Biochemist: The target is a KTSC domain-containing protein, possibly just one domain of it.

Target sequence: MQRLPVSSSNIASIGYDAQSETLEVEFLDGSVYQYFNVPSGTYEGLMAASSHGSYLNSHVKGTYQYQKL

Starting minibinder: SRERREKLRELRRLIREFKREAPKYKKVQKLLEKVLKYLEKGKPSKAKKYMQKLVKEAKKAKIPSRIWNMFTRIWRVMVKILRALIKAARARQ

A model of the two together, with the target as the first chain:
């Protein structure tokens, strides 16, 4: 999955696959998480947000099943 | 380390190529050099600060896709070096 760079104190890059509805987040500490069944509107909101980390915490974490890669 | 030095050489080469292929993006070029400087000095906090500024400026410049692909390759190498520096700093504490 291709990821795009983002300006964040904790996140290095974010990717999304619309067909599988999978959101992938690379953190600056080296960890990578995949979140499943994430609607495209949530991804679009995340990429447009003024703080990617705050949006992730508020709208993604705790809502979607995930795995750490 | 040897791996970090190899990645720094790759980063310098990619930045030179970017400057050659994208001469009009001067603000992005200056920020690339700032990040390189602090990665070479082993100063991950400063490098991260300039990486945040770099992404904001690169997005604002509305760079065409070919040049943007060159930028994303540079970004991946920068993240790898930064990650290694953060791990090394934690191991010294």
């Amino acid at each position: 999955m291709q990821r795009l760079p983002v300006s964040s104190s904790n996140i290095a890059s974010i990717g999304y696959d619309a067909q599988s509805e999978t959101l992938e987040v690379e953190f600056l500490d080296g960890s990578v998480y995949q979140y499943f069944n994430v609607p495209s509107g949530t991804y679009e909101g995340l990429m447009a947000a003024s703080s990617h980390g705050s949006y992730l915490n508020s709208h993604v974490k705790g809502t979607y099943q995930y795995q750490k890669l | 380390s040897r791996e970090r030095r190899e990645k720094l050489r790759e980063l310098r080469r990619l930045i030179r190529e970017f400057k050659r292929e994208a001469p009009k993006y001067k603000k992005v070029q200056k920020l690339l050099e700032k990040v390189l400087k602090y990665l070479e000095k082993g100063k991950p906090s400063k490098a991260k600060k300039y990486m945040q500024k770099l992404v904001k400026e690169a997005k604002k410049a509305k760079i065409p896709s070919r040049i943007w692909n060159m930028f994303t390759r540079i970004w991946r190498v920068m993240v790898k070096i930064l990650r290694a520096l953060i791990k090394a700093a934690r191991a010294r504490q």

Structural biologist: The structures and the effects on binding are all computed, and none has been tested experimentally.

Biochemist: Would you expect R4L, in the binder's first helix, to destabilise the complex?

Structural biologist: No, predicted stability stays about the same. Neither arginine nor leucine makes a lasting contact with the target from here, so removing the charge has little to act on. The starting design stays.

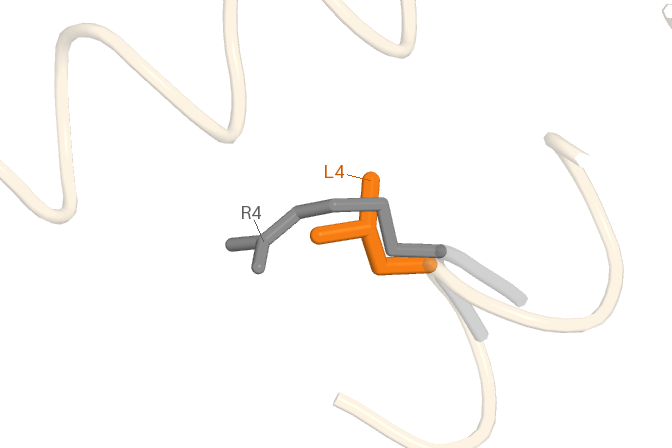
R4L, with no target residue near enough to draw; close-ups show old side chains in gray, new ones in orange and target residues in blue. Here and below, any dashes link polar atoms that lie close in one sampled model; the text goes by what most predictions agree on, which may be fewer bonds.

Biochemist: How would you describe the impact of E3K, next door, on binding?

Structural biologist: Negligible, most likely. The charge reverses, but both side chains stay clear of the target. Elsewhere, binder Phe71 settles against target Pro5 with no evident benefit. The swap is not kept.

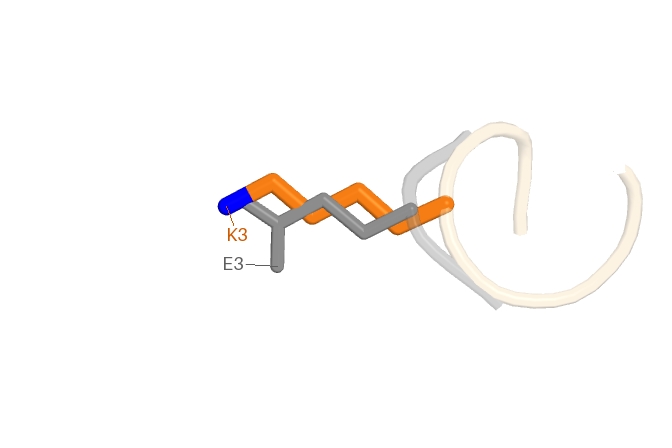
E3K, with no target residue within drawing range.

Biochemist: K48R in helix 3 with F71K in helix 4: good idea or bad idea for binding?

Structural biologist: Bad idea; predicted binding drops. Binder Lys48 hydrogen-bonds to the backbone of target Ser9 and lies against target Leu28, while binder Phe71 grazes target Pro5. The variant cannot be placed reliably, so its contacts are unknown. Arginine's broader tip may fit poorly, or a charge may be unwelcome where the phenyl ring was.

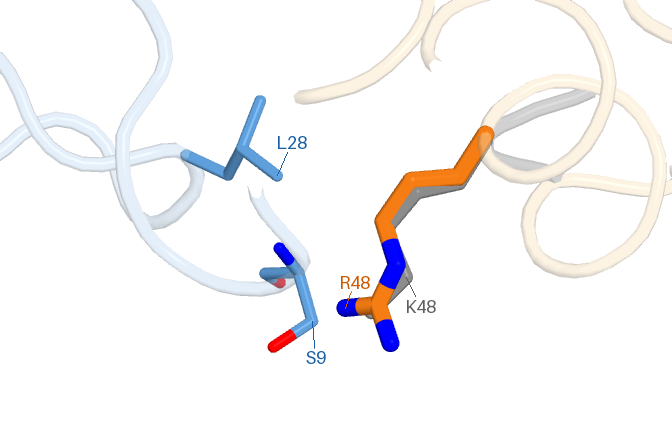
K48R overlaid on the earlier pose, with target Ser9 and Leu28.

Biochemist: Would you expect K59M, F71Y, T72Y and R83H together to destabilise the complex?

Structural biologist: Yes, it is likely destabilised, and its geometry becomes uncertain. Methionine cannot make binder Lys59's hydrogen bond to the backbone of target Pro5. Binder Thr72 and, more faintly, Phe71 touch that same proline, so tyrosines could crowd it. Histidine also replaces binder Arg83 against target Asp29 and Gly30. No single swap can be blamed.

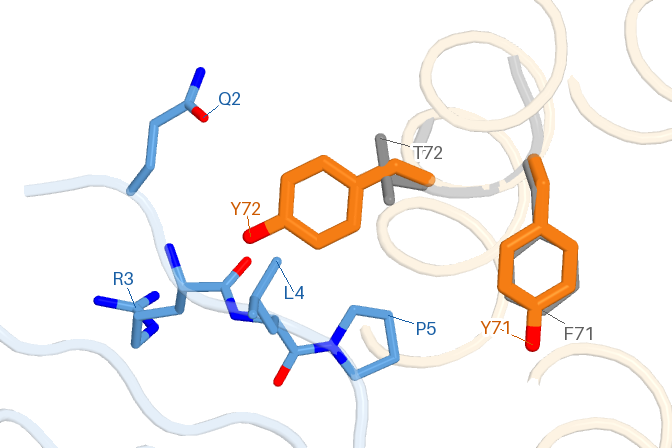
T72Y and F71Y superimposed on the earlier pose, beside target Gln2, Arg3, Leu4 and Pro5.

Biochemist: What impact does Q52N, in helix 3, have on binding?

Structural biologist: Probably very little. Binder Gln52 hydrogen-bonds through its backbone to target Ser7 and rests against Ser8. The shorter asparagine rests against Ser7 and bonds to the backbone of Ser8. Either amide seems to suit this polar loop, and the starting design remains the best design so far.

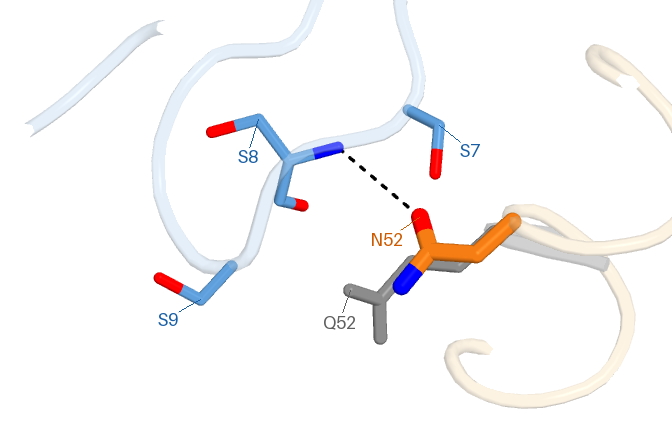
Q52N beside target Ser7, Ser8 and Ser9.

Biochemist: Q52E, R76K, L82F and R90K: a good or bad idea?

Structural biologist: Bad; binding is predicted to weaken, with no dependable placement on the target. Glutamate brings a charge to the serine loop and, unlike the amides, has no side-chain hydrogen-bond donor. In helix 4, binder Leu82 only brushes target Leu28, binder Arg90 brushes target Asp29, and binder Arg76 has no persistent partner. The glutamate or the bulkier phenylalanine could be responsible, but neither is tested alone.

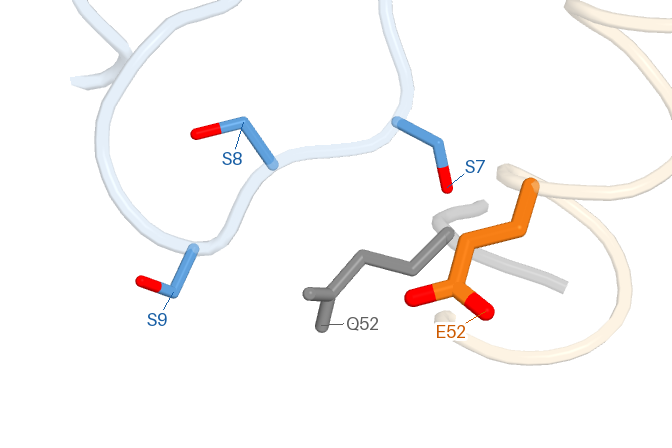
Q52E next to target Ser7, Ser8 and Ser9.

Biochemist: Would Q52V, K59Y, I86W and R90N destabilise the complex?

Structural biologist: Yes, that is the prediction, and the new contacts cannot be trusted. Valine removes the amide facing the target's serines and is a poorer helix former. Tyrosine replaces the lysine bonded to target Pro5, while tryptophan adds bulk where binder Ile86 just reaches target Leu28. Asparagine shortens the side chain near target Asp29. Any of these might contribute.

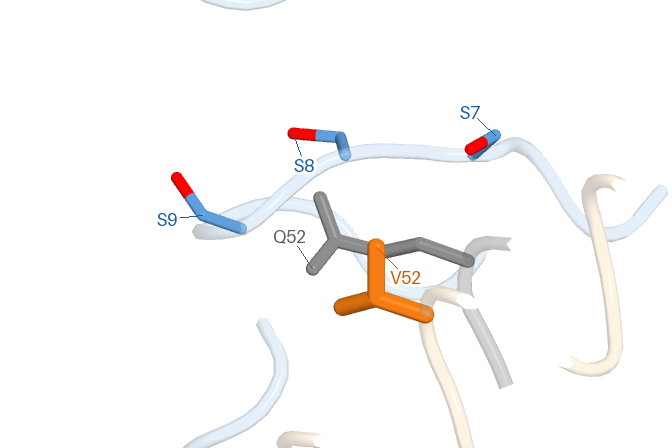
Q52V with target Ser7, Ser8 and Ser9.

Biochemist: How would you describe the impact of V55A with V79I?

Structural biologist: Negative, most likely. Binder Val55, in helix 3, nestles against target Pro5, Val6 and Ser7, and binder Val79, in helix 4, meets target Ala12. The variant has no clear binding mode. Alanine may leave a gap, or isoleucine may overfill a close fit.

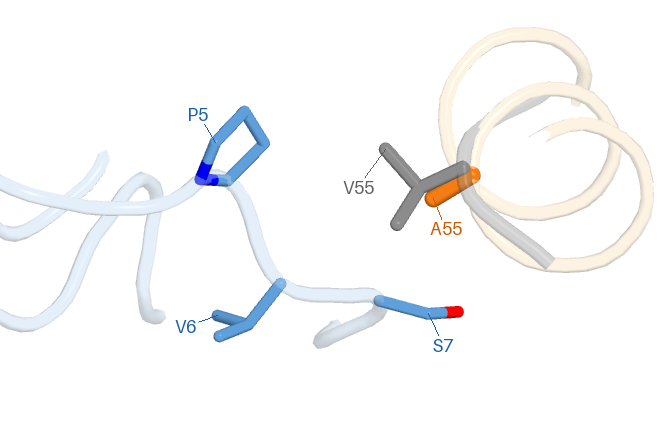
V55A placed on the earlier pose, with target Pro5, Val6 and Ser7.

Biochemist: L39F with R83V: good idea or bad idea for binding?

Structural biologist: Good idea; predicted affinity rises. Binder position 39, in helix 2, stays off the target with either residue. Val83 keeps the arginine's contacts with target Asp29 and Gly30, so a positive charge seems unnecessary even beside an aspartate. A compact side chain may fit better, or Phe39 may help within the binder's fold. Both swaps enter the best design so far.

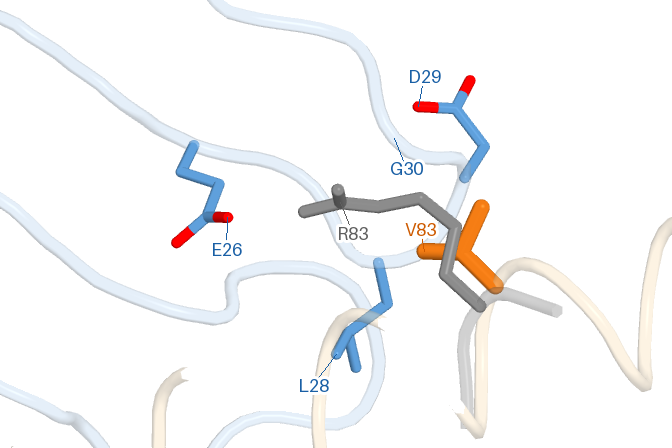
R83V near target Glu26, Leu28, Asp29 and Gly30.

Biochemist: Would you expect V83A to destabilise that complex?

Structural biologist: No, it is likely stabilised. Binder Ala83 still touches target Asp29, though no longer Gly30. Meanwhile, binder Trp75 gains contact with target Ala12, and binder Leu82 with target Leu28. My inference is that less bulk lets helix 4 sit more snugly, and alanine also favors a helix. This single swap is carried forward.

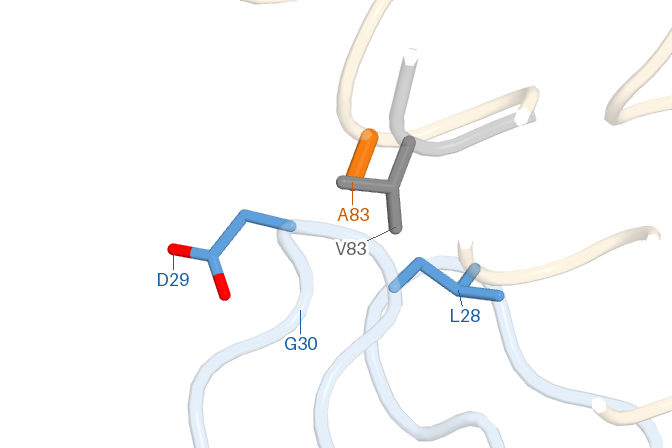
V83A beside target Leu28, Asp29 and Gly30.

Biochemist: What is the impact of Q52M with V55T?

Structural biologist: Strongly negative, most likely. Binder Met52 retains the backbone bond to target Ser7 and touches Ser8 and Ser9, but loses glutamine's hydrogen bond to the Ser8 backbone. Binder Thr55 stays against target Val6 and Ser7 and bonds to the Ser7 backbone, yet gives up Pro5. That new bond apparently cannot offset losing a polar partner for the serines and a nonpolar one for the proline, though each swap's share is unknown.

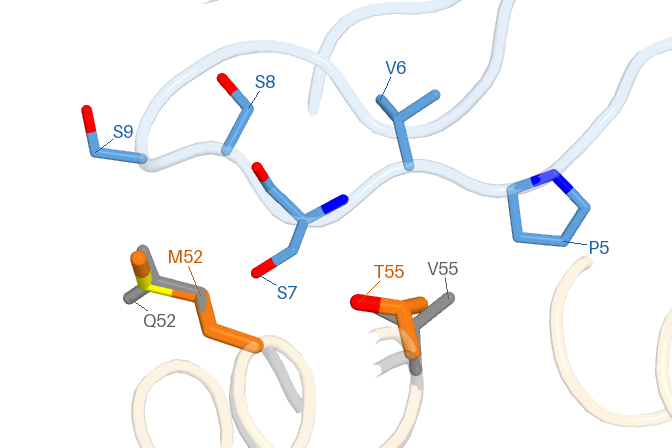
V55T and Q52M along target Pro5, Val6, Ser7, Ser8 and Ser9.

Biochemist: W68F, F71W, W75F and V79Y, all in helix 4: good or bad for binding?

Structural biologist: Bad; predicted binding falls sharply, leaving no credible arrangement. In the best design so far, binder Trp68, Phe71 and Trp75 gather around target Pro5. Trp75 also touches target Ala12 and hydrogen-bonds to its backbone, which phenylalanine's ring cannot do. Tyrosine is much larger than binder Val79, which fits against target Ala12 and Leu28. Shape and hydrogen bonding may matter more here than simply being aromatic.

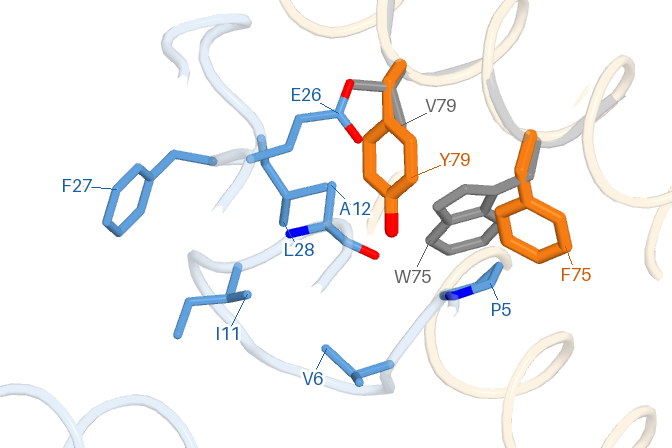
V79Y and W75F overlaid on the earlier pose, with target Pro5, Val6, Ile11, Ala12, Glu26, Phe27 and Leu28.

Biochemist: Would you expect K59R and A83S to destabilise the complex?

Structural biologist: No, stability likely holds steady. Binder Arg59 lies against target Leu4 instead of bonding to the Pro5 backbone. Binder Ser83 stays small, keeps touching target Asp29 and adds a hydrogen bond to its backbone. The effects may cancel or both be minor. Neither swap is kept.

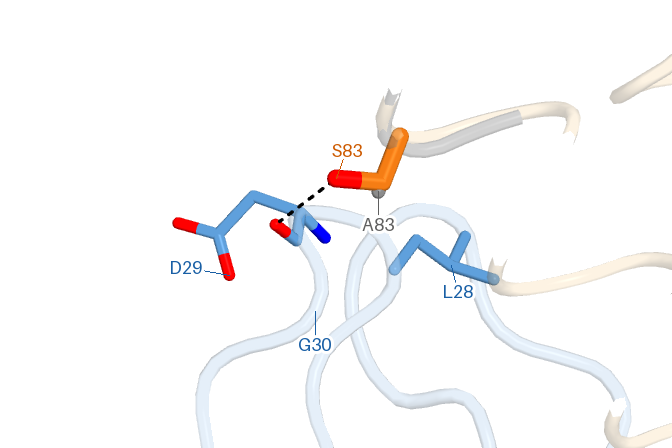
A83S with target Leu28, Asp29 and Gly30.

Biochemist: How would you describe the impact of W68L, T72L, I86M and R90K?

Structural biologist: Positive, most likely. Binder Leu72 takes over threonine's contact with target Pro5, plausibly giving the ring a better nonpolar partner. Binder Leu68 gives up tryptophan's contact with that proline, Met86 loses isoleucine's faint touch on target Leu28, and position 90 stays out of contact. Binder Lys59's hydrogen bond disappears too. The contacts alone do not explain the gain, so credit goes to the set, which joins the best design so far.

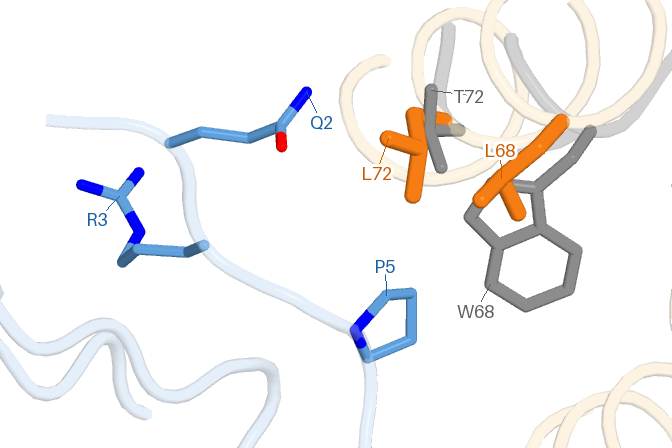
T72L and W68L near target Gln2, Arg3 and Pro5.

Biochemist: V55W on its own: good idea or bad idea?

Structural biologist: Bad idea; predicted binding drops steeply, and the binder finds no convincing position. Valine fits closely against target Pro5, Val6 and Ser7, where an indole probably has no room. Alongside the earlier trials with alanine and threonine, this suggests a need for valine's particular size and nonpolar character, although only tryptophan is tested alone.

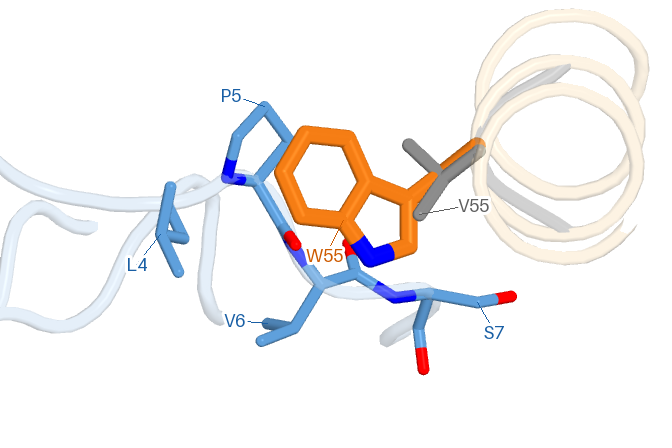
V55W superimposed on the earlier pose, with target Leu4, Pro5, Val6 and Ser7.

Biochemist: Would S45K, in helix 3, destabilise the complex?

Structural biologist: No, computed stability is essentially unchanged. Neither serine nor lysine engages the target from here. Nearby, binder Lys48 picks up contact with target Ser9 to no clear advantage, and the swap is left out.

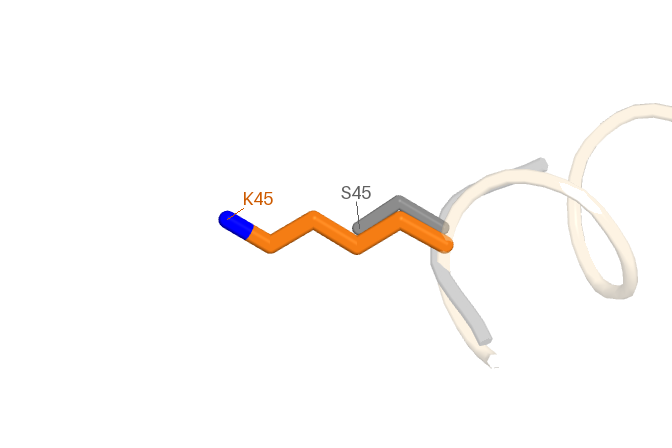
S45K, with no target residue close enough to show.

Biochemist: What impact do N69S, L72V, V79A and A83S have on binding?

Structural biologist: A large negative one, most likely, with the docking left uncertain. Binder Asn69 only skims target Gln2, and serine at 83, by target Asp29, was tolerated in an earlier combination. Suspicion therefore falls on shrinking binder Leu72 and Val79, which could loosen the fit against target Pro5 and Ala12, but neither swap is isolated.

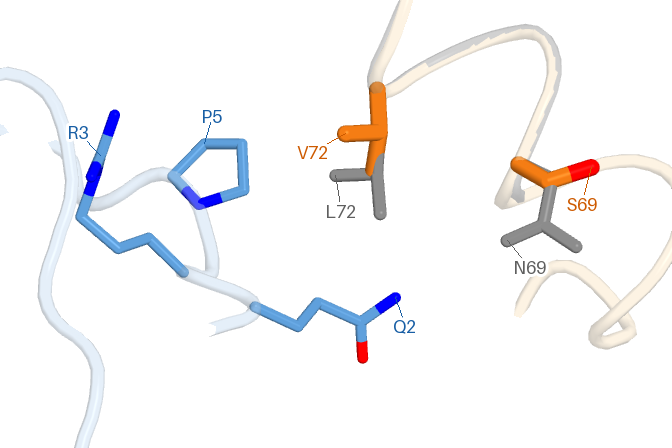
L72V and N69S placed on the earlier pose, beside target Gln2, Arg3 and Pro5.

Biochemist: Which design is best overall?

Structural biologist: The one carrying L39F, W68L, T72L, R83A, I86M and R90K. It is predicted to bind far better than the starting design, with a confidently modelled interface.

Final sequence: SRERREKLRELRRLIREFKREAPKYKKVQKLLEKVLKYFEKGKPSKAKKYMQKLVKEAKKAKIPSRILNMFLRIWRVMVKILAALMKAAKARQ

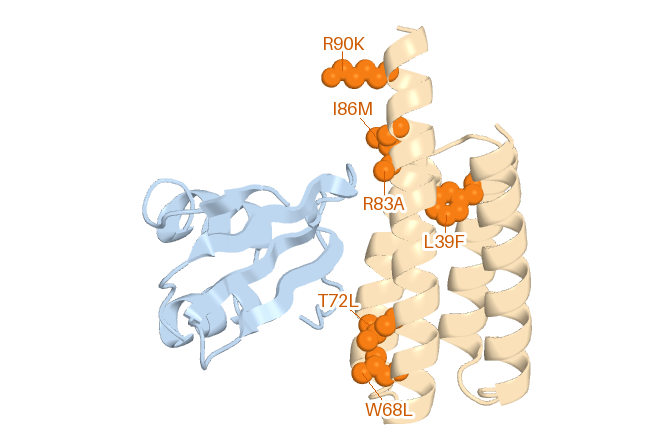
The final complex, with the target pale blue, the binder pale orange and side chains that differ from the start as orange spheres.

Biochemist: So what does this target want from a binder?

Structural biologist: The predictions favor nonpolar cover for target Pro5 and Ala12, with polar partners along its serine loop. On binder helix 3, that means a compact Val55 against target Pro5 through Ser7, an amide at 52 for the serines, Lys56 beside Ser7, and Lys48 bonding to the Ser9 backbone while touching Leu28.

On binder helix 4, they favor Leu72 against target Pro5, and Trp75 spanning Pro5 and Ala12 with a hydrogen bond to the Ala12 backbone. Binder Val79 meets target Ala12, and binder Leu82 meets target Leu28. Position 83 does best small, as alanine or possibly serine, beside target Asp29.

Swaps at binder positions 3, 4 and 45 make little predicted difference. The clearest thing to avoid is bulk at 55. With less certainty, since those swaps come in groups, the predictions also disfavor shrinking Val55 or making it polar, losing the amide at 52, replacing Trp75 and resizing Val79.